The target was alpha-aspartyl dipeptidase (Peptidase E) from Vagococcus.

Target sequence: MKQLFLCSSFQDSYQKLENFSTNKLTGSQVAFFNTASQVEEYSEYVDQSFNLLKELGMIPFVVNIESTTLEEVIVSADIIFVAGGNTFYLLQELRKSNADQLIINHINKGKLYIGESAGSVIMSPDINYIQCMDEPEKAPNLKRTDGLHVINTYPVPHAETDYLGEAALKIQDIYQDRLELVILRDDDVMIYSDVSPLEP

Starting nanobody sequence, with each chain numbered sequentially: QVQLQESGGGLVQAGGSLRLSCAASGSTLGLNVMGWYRQAPGKEREFVAGILLNGDTLYADSVKGRFTISRDNDTVYLQMNSLKPEDTAVYYCAATRRNYIVSGNSWSYWGQGTQVTVSS

Here is the predicted structure of the unmutated complex.
Amino acid sequence: MKQLFLCSSFQDSYQKLENFSTNKLTGSQVAFFNTASQVEEYSEYVDQSFNLLKELGMIPFVVNIESTTLEEVIVSADIIFVAGGNTFYLLQELRKSNADQLIINHINKGKLYIGESAGSVIMSPDINYIQCMDEPEKAPNLKRTDGLHVINTYPVPHAETDYLGEAALKIQDIYQDRLELVILRDDDVMIYSDVSPLEP
Amino acid sequence: QVQLQESGGGLVQAGGSLRLSCAASGSTLGLNVMGWYRQAPGKEREFVAGILLNGDTLYADSVKGRFTISRDNDTVYLQMNSLKPEDTAVYYCAATRRNYIVSGNSWSYWGQGTQVTVSS
Repeated sequence: MKQLFLCSSFQDSYQKLENFSTNKLTGSQVAFFNTASQVEEYSEYVDQSFNLLKELGMIPFVVNIESTTLEEVIVSADIIFVAGGNTFYLLQELRKSNADQLIINHINKGKLYIGESAGSVIMSPDINYIQCMDEPEKAPNLKRTDGLHVINTYPVPHAETDYLGEAALKIQDIYQDRLELVILRDDDVMIYSDVSPLEP
Repeated sequence: QVQLQESGGGLVQAGGSLRLSCAASGSTLGLNVMGWYRQAPGKEREFVAGILLNGDTLYADSVKGRFTISRDNDTVYLQMNSLKPEDTAVYYCAATRRNYIVSGNSWSYWGQGTQVTVSS
């Protein structure tokens, strides 16, 4: 059984994680991916998310995606957290390192996945729809935009915000009739329980 | 076609408890999510709690630790403890065939609502 906690802004939604009644949070080792933010000008929300995991009693550690021990680190973690940033860059680096498959395998073993913004979007069947928010050109070596496809829906983060609400509306205008969009305000959370993608 | 019927509302003093029930009937196969919303007079309808078929739950921050959602097949319950006057609202049962809960998202099926009044 898959357990996904997908949000727009972890800072604005983290208390709902405590209300997610089937998880043991305290003492959990969290593999923390800050990959998406490495090409962003502003990344203070990443440090805030890391500290909030500690506040909830978890033990986060930042994953070195270039490490030769990457597989051992991911397999041994109780929880995976993927922070926001540029979704195209995130996908590029996860593929380059094979972390994408390691994350999928971890989820398929029933381990909790927490996604923030780009970390939520990456779970979709394809990330191309997010280009109104994120710049594809920050991922020049990315050849295909297929997501990790853990879910059959398309999260749209930062809805109704001053800084990206217009982009979220534009995504809805373009894709609402073609894709099952899941609109997430910064305080919204999507909890997903499907074992695998069920619908083509 | 799914019909949802709430019961268990009423008047209770602050600090008291109530248990709401909602029975689904009709074409109930594949109702993966059931839950509760509430609407106070003059306010927008807000999410209270949701439960997936596998038992995973999501609660609004305002009811954390006081309310418990549970489910037995096509019946969902909301145990409300330590009730406060601000919990006064019409409580709506909701359901969807989607396999995820999203706070603030639209649901496919709605009940008619049951009044809960908490006196001070």

All structures and effects on binding described here were predicted by computation rather than measured in a laboratory.

## Trial 1: N54H

The CDR2 edit N54H left the modelled interaction essentially unchanged and was not kept. Asparagine had touched target M1, whereas histidine hydrogen-bonded to target S193 and lay against V195. New hydrogen bonds alone did not guarantee a gain.

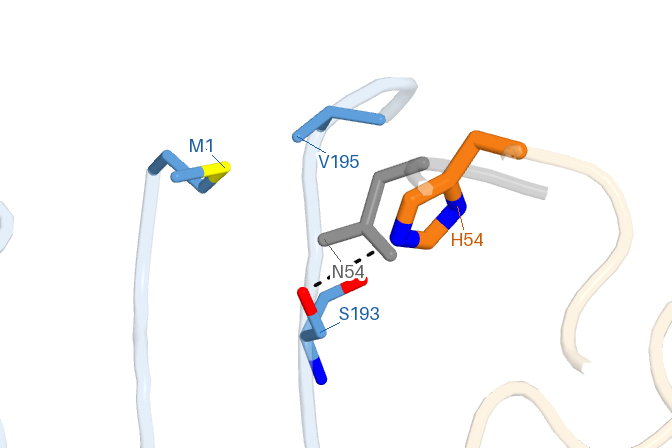
N54H near target M1, S193 and V195, with the old side chain gray, the new one orange and target residues blue. Each close-up shows one of several predicted models, with close polar atoms joined by dashes; the text goes by what most predictions agree on, which may be fewer bonds.

## Trial 2: L52F

L52F, also in CDR2, was predicted to stabilize the complex, and this design became the current lead. Leucine had contacted only target S193, but phenylalanine also reached I191. Covering that hydrophobic side chain plausibly helped, as might a new backbone hydrogen bond between binder T57 and target S21, although binder K64 lost its salt bridge to target E18.

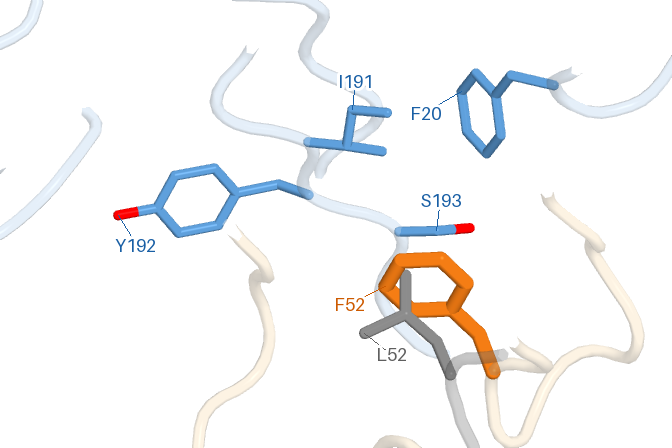
L52F with target F20, I191, Y192 and S193.

## Trial 3: Y100L

In CDR3, Y100L was disfavored by the calculation and dropped. Leucine still touched target M190 and Y192, but lost tyrosine's contact with T153 and its hydrogen bond to E180. A shorter side chain without a hydroxyl apparently served only the nonpolar part of this site.

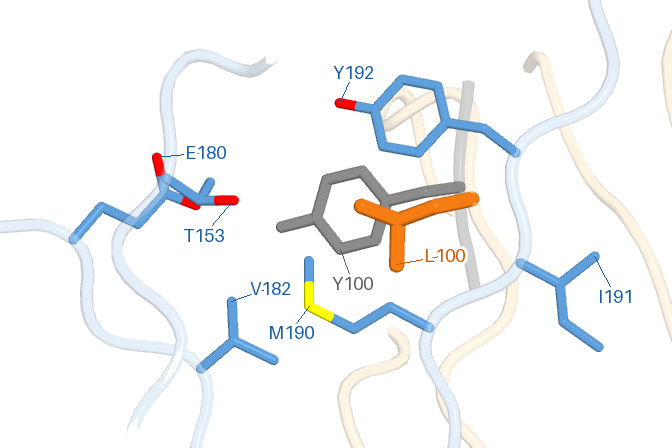
Y100L with target T153, E180, M190 and Y192.

## Trial 4: D56V

The modelled interaction got stronger with D56V, which joined L52F in the current lead. This CDR2 aspartate had touched target F20 and hydrogen-bonded to S193; valine rested against target M1 and T22 instead. Shielding a carboxylate from water is costly, so a small nonpolar side chain may have suited these uncharged neighbors better.

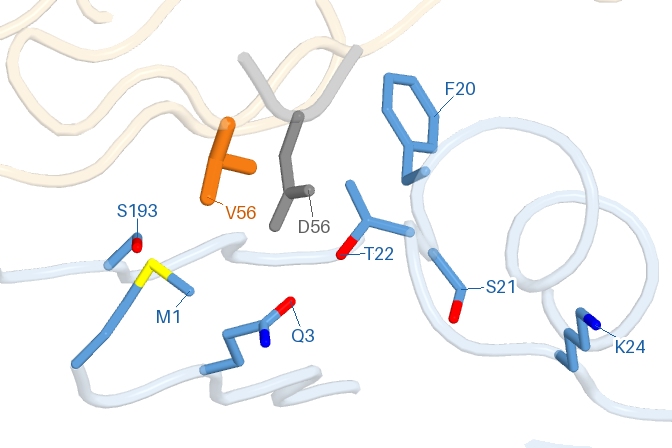
D56V with target M1, F20, T22 and S193.

## Trial 5: I101L, S103T and S106Q

Together, the CDR3 edits I101L, S103T and S106Q made the nanobody far more likely to bind, by the model, and all were carried forward. L101 preserved a backbone hydrogen bond with target I191. T103 kept serine's hydrogen bonds to target D188 and V189 while adding contact with K16.

S106 had lacked a stable partner, but the longer glutamine hydrogen-bonded to the target backbone at L181 and I183 and lay against V182 and I183. Binder E44 also gained a salt bridge to target R185. Glutamine's reach offered an attractive explanation, though no edit's contribution was isolated.

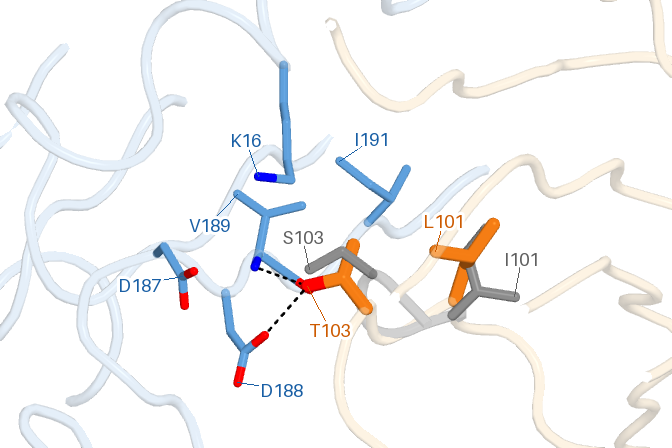
S103T and I101L with target K16, D188, V189 and I191.

## Trial 6: T57P

T57P in CDR2 was expected to hurt considerably and was discarded. In the current lead, T57 hydrogen-bonded to target S21 through both backbone and side chain; proline merely grazed target N19 and F20. Proline has neither a backbone NH nor a hydroxyl, which probably explained the loss. Binder Q106 also lost part of its hold on the target.

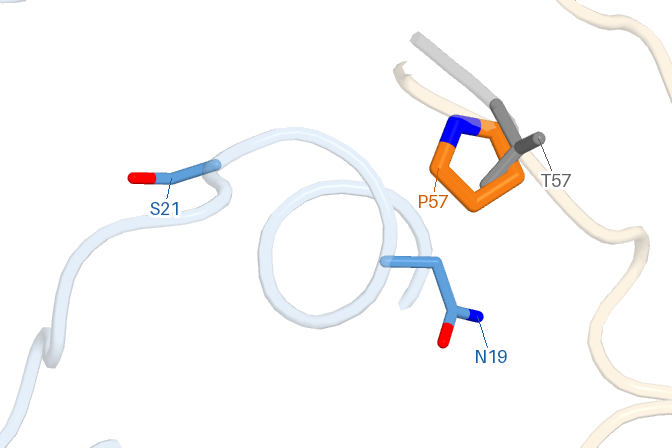
T57P with target N19 and S21.

## Trial 7: L31I, T57P and N99E

The calculation strongly disfavored L31I, T57P and N99E together, so the current lead stood. Binder position 31 had no lasting target contact either way, and E99 touched target Y192 as asparagine had. Proline again removed the bonds to target S21, which could have accounted for the result, given its effect alone.

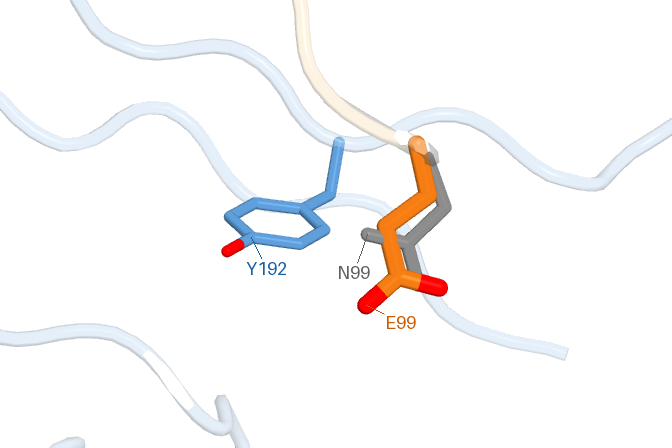
N99E beside target Y192.

## Trial 8: L53R, T57P and N99E

With L53R, T57P and N99E, the modelled interaction got much weaker, and none was kept. Neither residue at binder position 53 engaged the target consistently, and E99 only brushed target Y192. The missing bonds to target S21 remained the likeliest cause, obscuring any effect of the new charges.

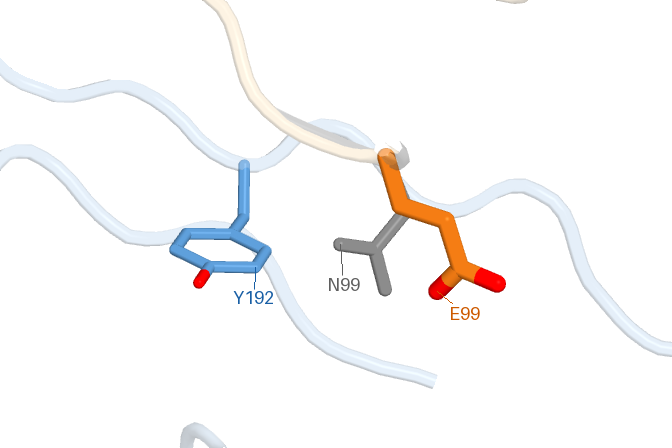
N99E with target Y192.

## Trial 9: N54F, G55S and L58R

The CDR2 combination N54F, G55S and L58R was far less likely to bind, by the model, and was set aside. Previously, N54 had touched target V195, G55 had skimmed target S21, and L58 had rested against target K16 and F20. The variant could not be placed reliably on the target, so its contacts offered no explanation.

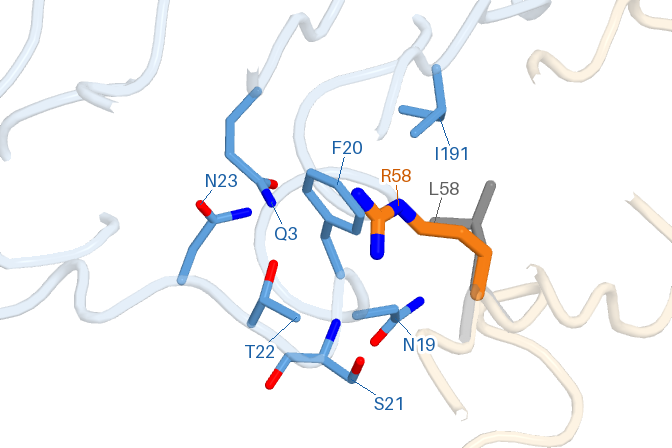
L58R, with the variant laid onto the earlier design's pose, near target N19, F20, S21 and I191.

## Trial 10: L58D

L58D alone was predicted to destabilize the complex severely and was rejected. Leucine's neighbors, target K16 and F20, might have suggested a salt bridge to the lysine, yet no dependable binding arrangement emerged. The position probably needed nonpolar packing against the aromatic ring and lysine's hydrocarbon stem, a reading also consistent with the variant containing L58R.

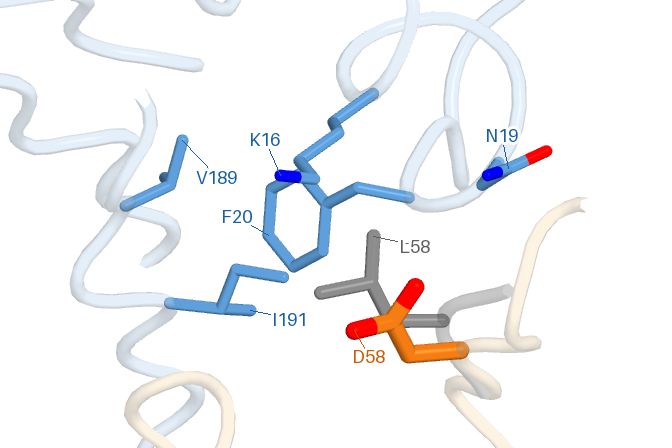
L58D with target K16, N19, F20 and I191.

## Trial 11: R98G

The CDR3 edit R98G weakened the modelled interaction, and arginine stayed. It had formed a salt bridge with target E180, whereas glycine made no persistent contact. Losing that charge pair was the simplest explanation, though added loop flexibility may have contributed.

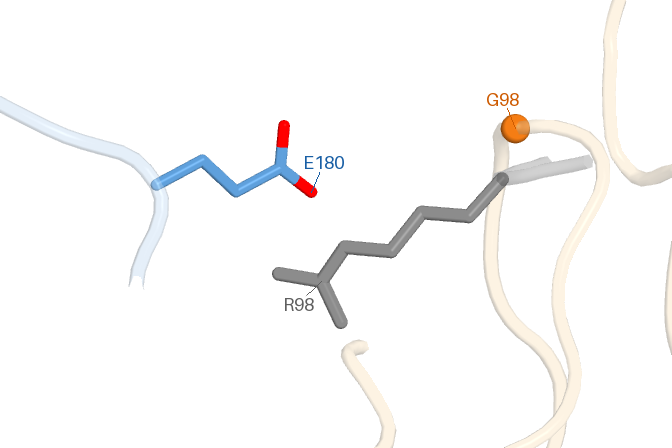
R98G beside target E180.

## Trial 12: N32S, L53F and R98P

Combining N32S, L53F and R98P was expected to hurt greatly, and the edits were dropped. Binder positions 32 and 53 lacked stable target contacts before and after. P98 could not form the salt bridge to target E180, and binder N99 lost contact with target Y192. Proline may have distorted the loop, but its share of the effect was not isolated.

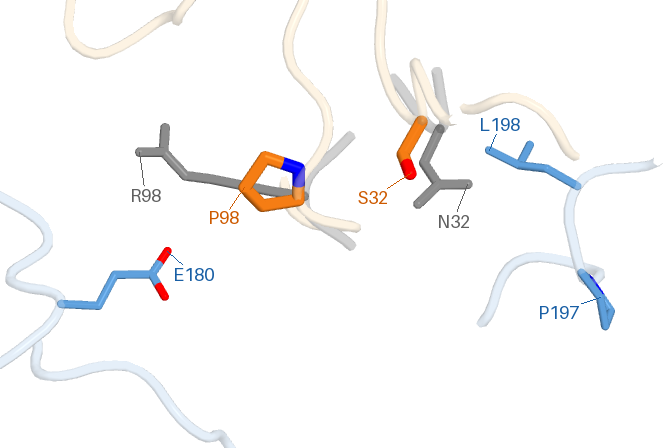
R98P and N32S with target E180, P197 and L198.

## Trial 13: Y100E

Y100E made binding less likely, by the model, so tyrosine was retained. Glutamate hydrogen-bonded to target T153 and still touched M190 and Y192, but gave up V182 and the hydrogen bond to E180. As with leucine, losing the ring and hydroxyl probably mattered; placing a negative charge near target E180 may have added a penalty.

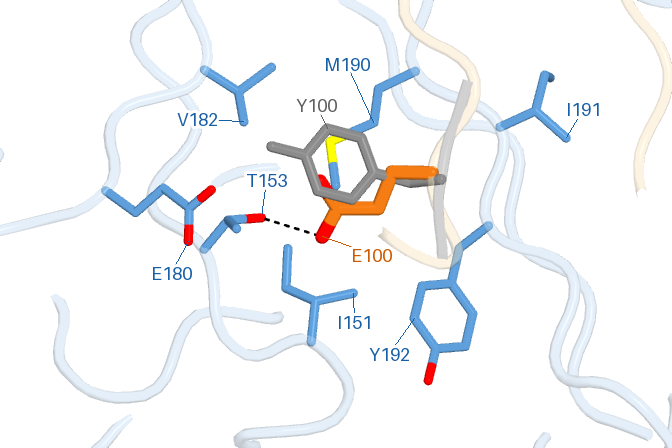
Y100E with target T153, E180, V182, M190 and Y192.

## Trial 14: Y100F, V102F and T103K

Y100F, V102F and T103K were, as a set, heavily disfavored by the calculation and not adopted. F100 lost the hydrogen bond to target E180, while F102 spread across target V182, L184, D188 and M190. K103 formed a salt bridge with target D188, but sat near the like-charged R185 and lost threonine's bonds to the V189 backbone. The nanobody also shifted on the target, and no single edit could be blamed.

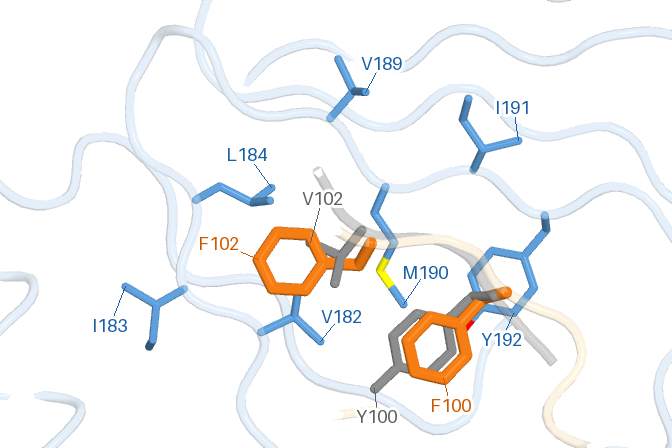
Y100F and V102F with target V182, L184, M190 and Y192.

## Trial 15: L29M

L29M in CDR1 was expected neither to help nor to hurt, and the current lead stood. Neither side chain had a lasting target contact, consistent with the neutral result.

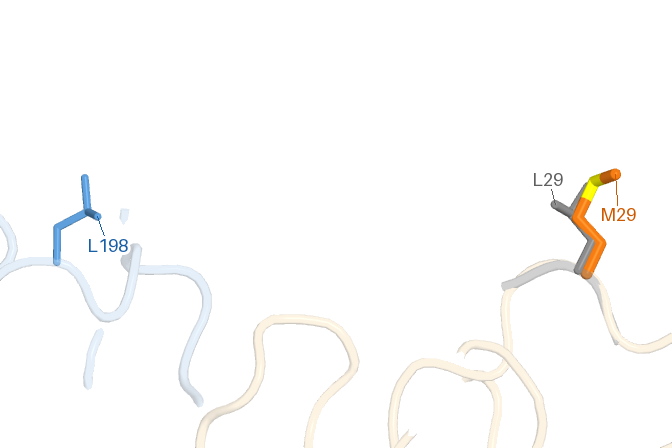
L29M with target L198.

## Trial 16: V102I

Predicted stability hardly moved with V102I, which was not kept. Valine had touched target V182, and isoleucine touched target M190 instead, apparently an even exchange of hydrophobic contacts.

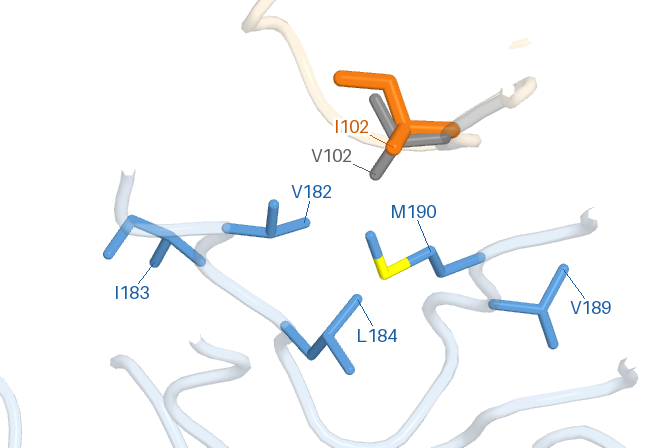
V102I with target V182, L184 and M190.

## Trial 17: G30N

The calculation was indifferent to G30N, so glycine remained. Neither residue at this CDR1 position engaged the target steadily, suggesting that the added amide had no partner to exploit.

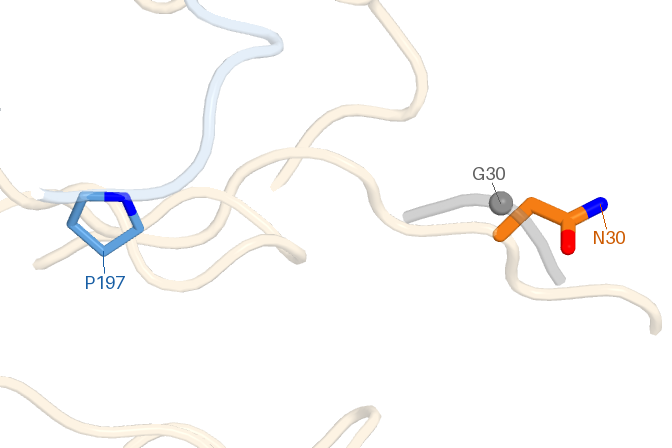
G30N with target P197.

## Trial 18: F52G

F52G was predicted to destabilize the complex sharply and was discarded. Removing the ring erased its contacts with target I191 and S193. The computed preference for phenylalanine over both leucine and glycine suggested that this position needed enough hydrophobic bulk to reach target I191.

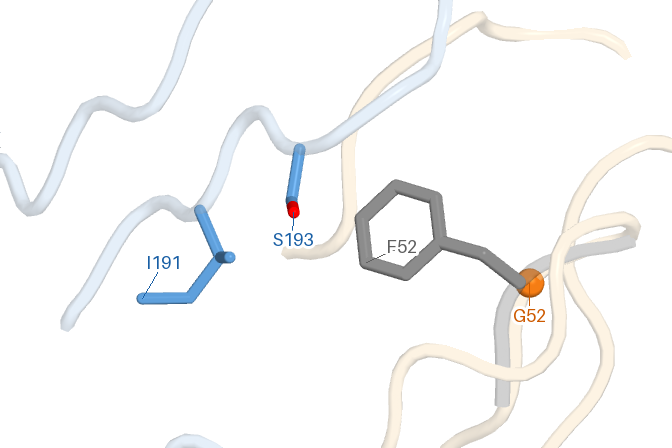
F52G with target I191 and S193.

## The resulting design

The best design carried L52F, D56V, I101L, S103T and S106Q. By the model, it was far more likely to bind than the starting nanobody, and its interface was predicted with confidence.

Final sequence: QVQLQESGGGLVQAGGSLRLSCAASGSTLGLNVMGWYRQAPGKEREFVAGIFLNGVTLYADSVKGRFTISRDNDTVYLQMNSLKPEDTAVYYCAATRRNYLVTGNQWSYWGQGTQVTVSS

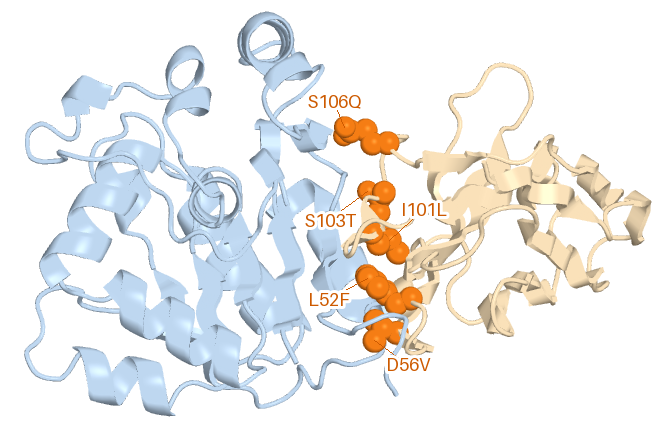
The whole final complex, with the target pale blue, the binder pale orange and side chains that differ from the start as orange spheres.

## What the predictions favored

In CDR2, the predictions favored an aromatic residue at 52 against target I191, a small nonpolar one at 56 near target F20 and T22, threonine at 57 bonding to target S21, and leucine at 58 against target K16 and F20.

In CDR3, they favored a positive charge at 98 and tyrosine at 100, both engaging target E180, with the ring covering target M190 and Y192. Binder position 102 accepted valine or isoleucine. Binder L101, T103 and Q106 were favored as a group, each hydrogen-bonding to the target's backbone.

The changes to avoid, by the model, were proline at binder position 57, aspartate and possibly any charge at 58, glycine at 52 or 98, and leucine or glutamate at 100. Single CDR1 edits at positions without steady target contacts brought no predicted gain.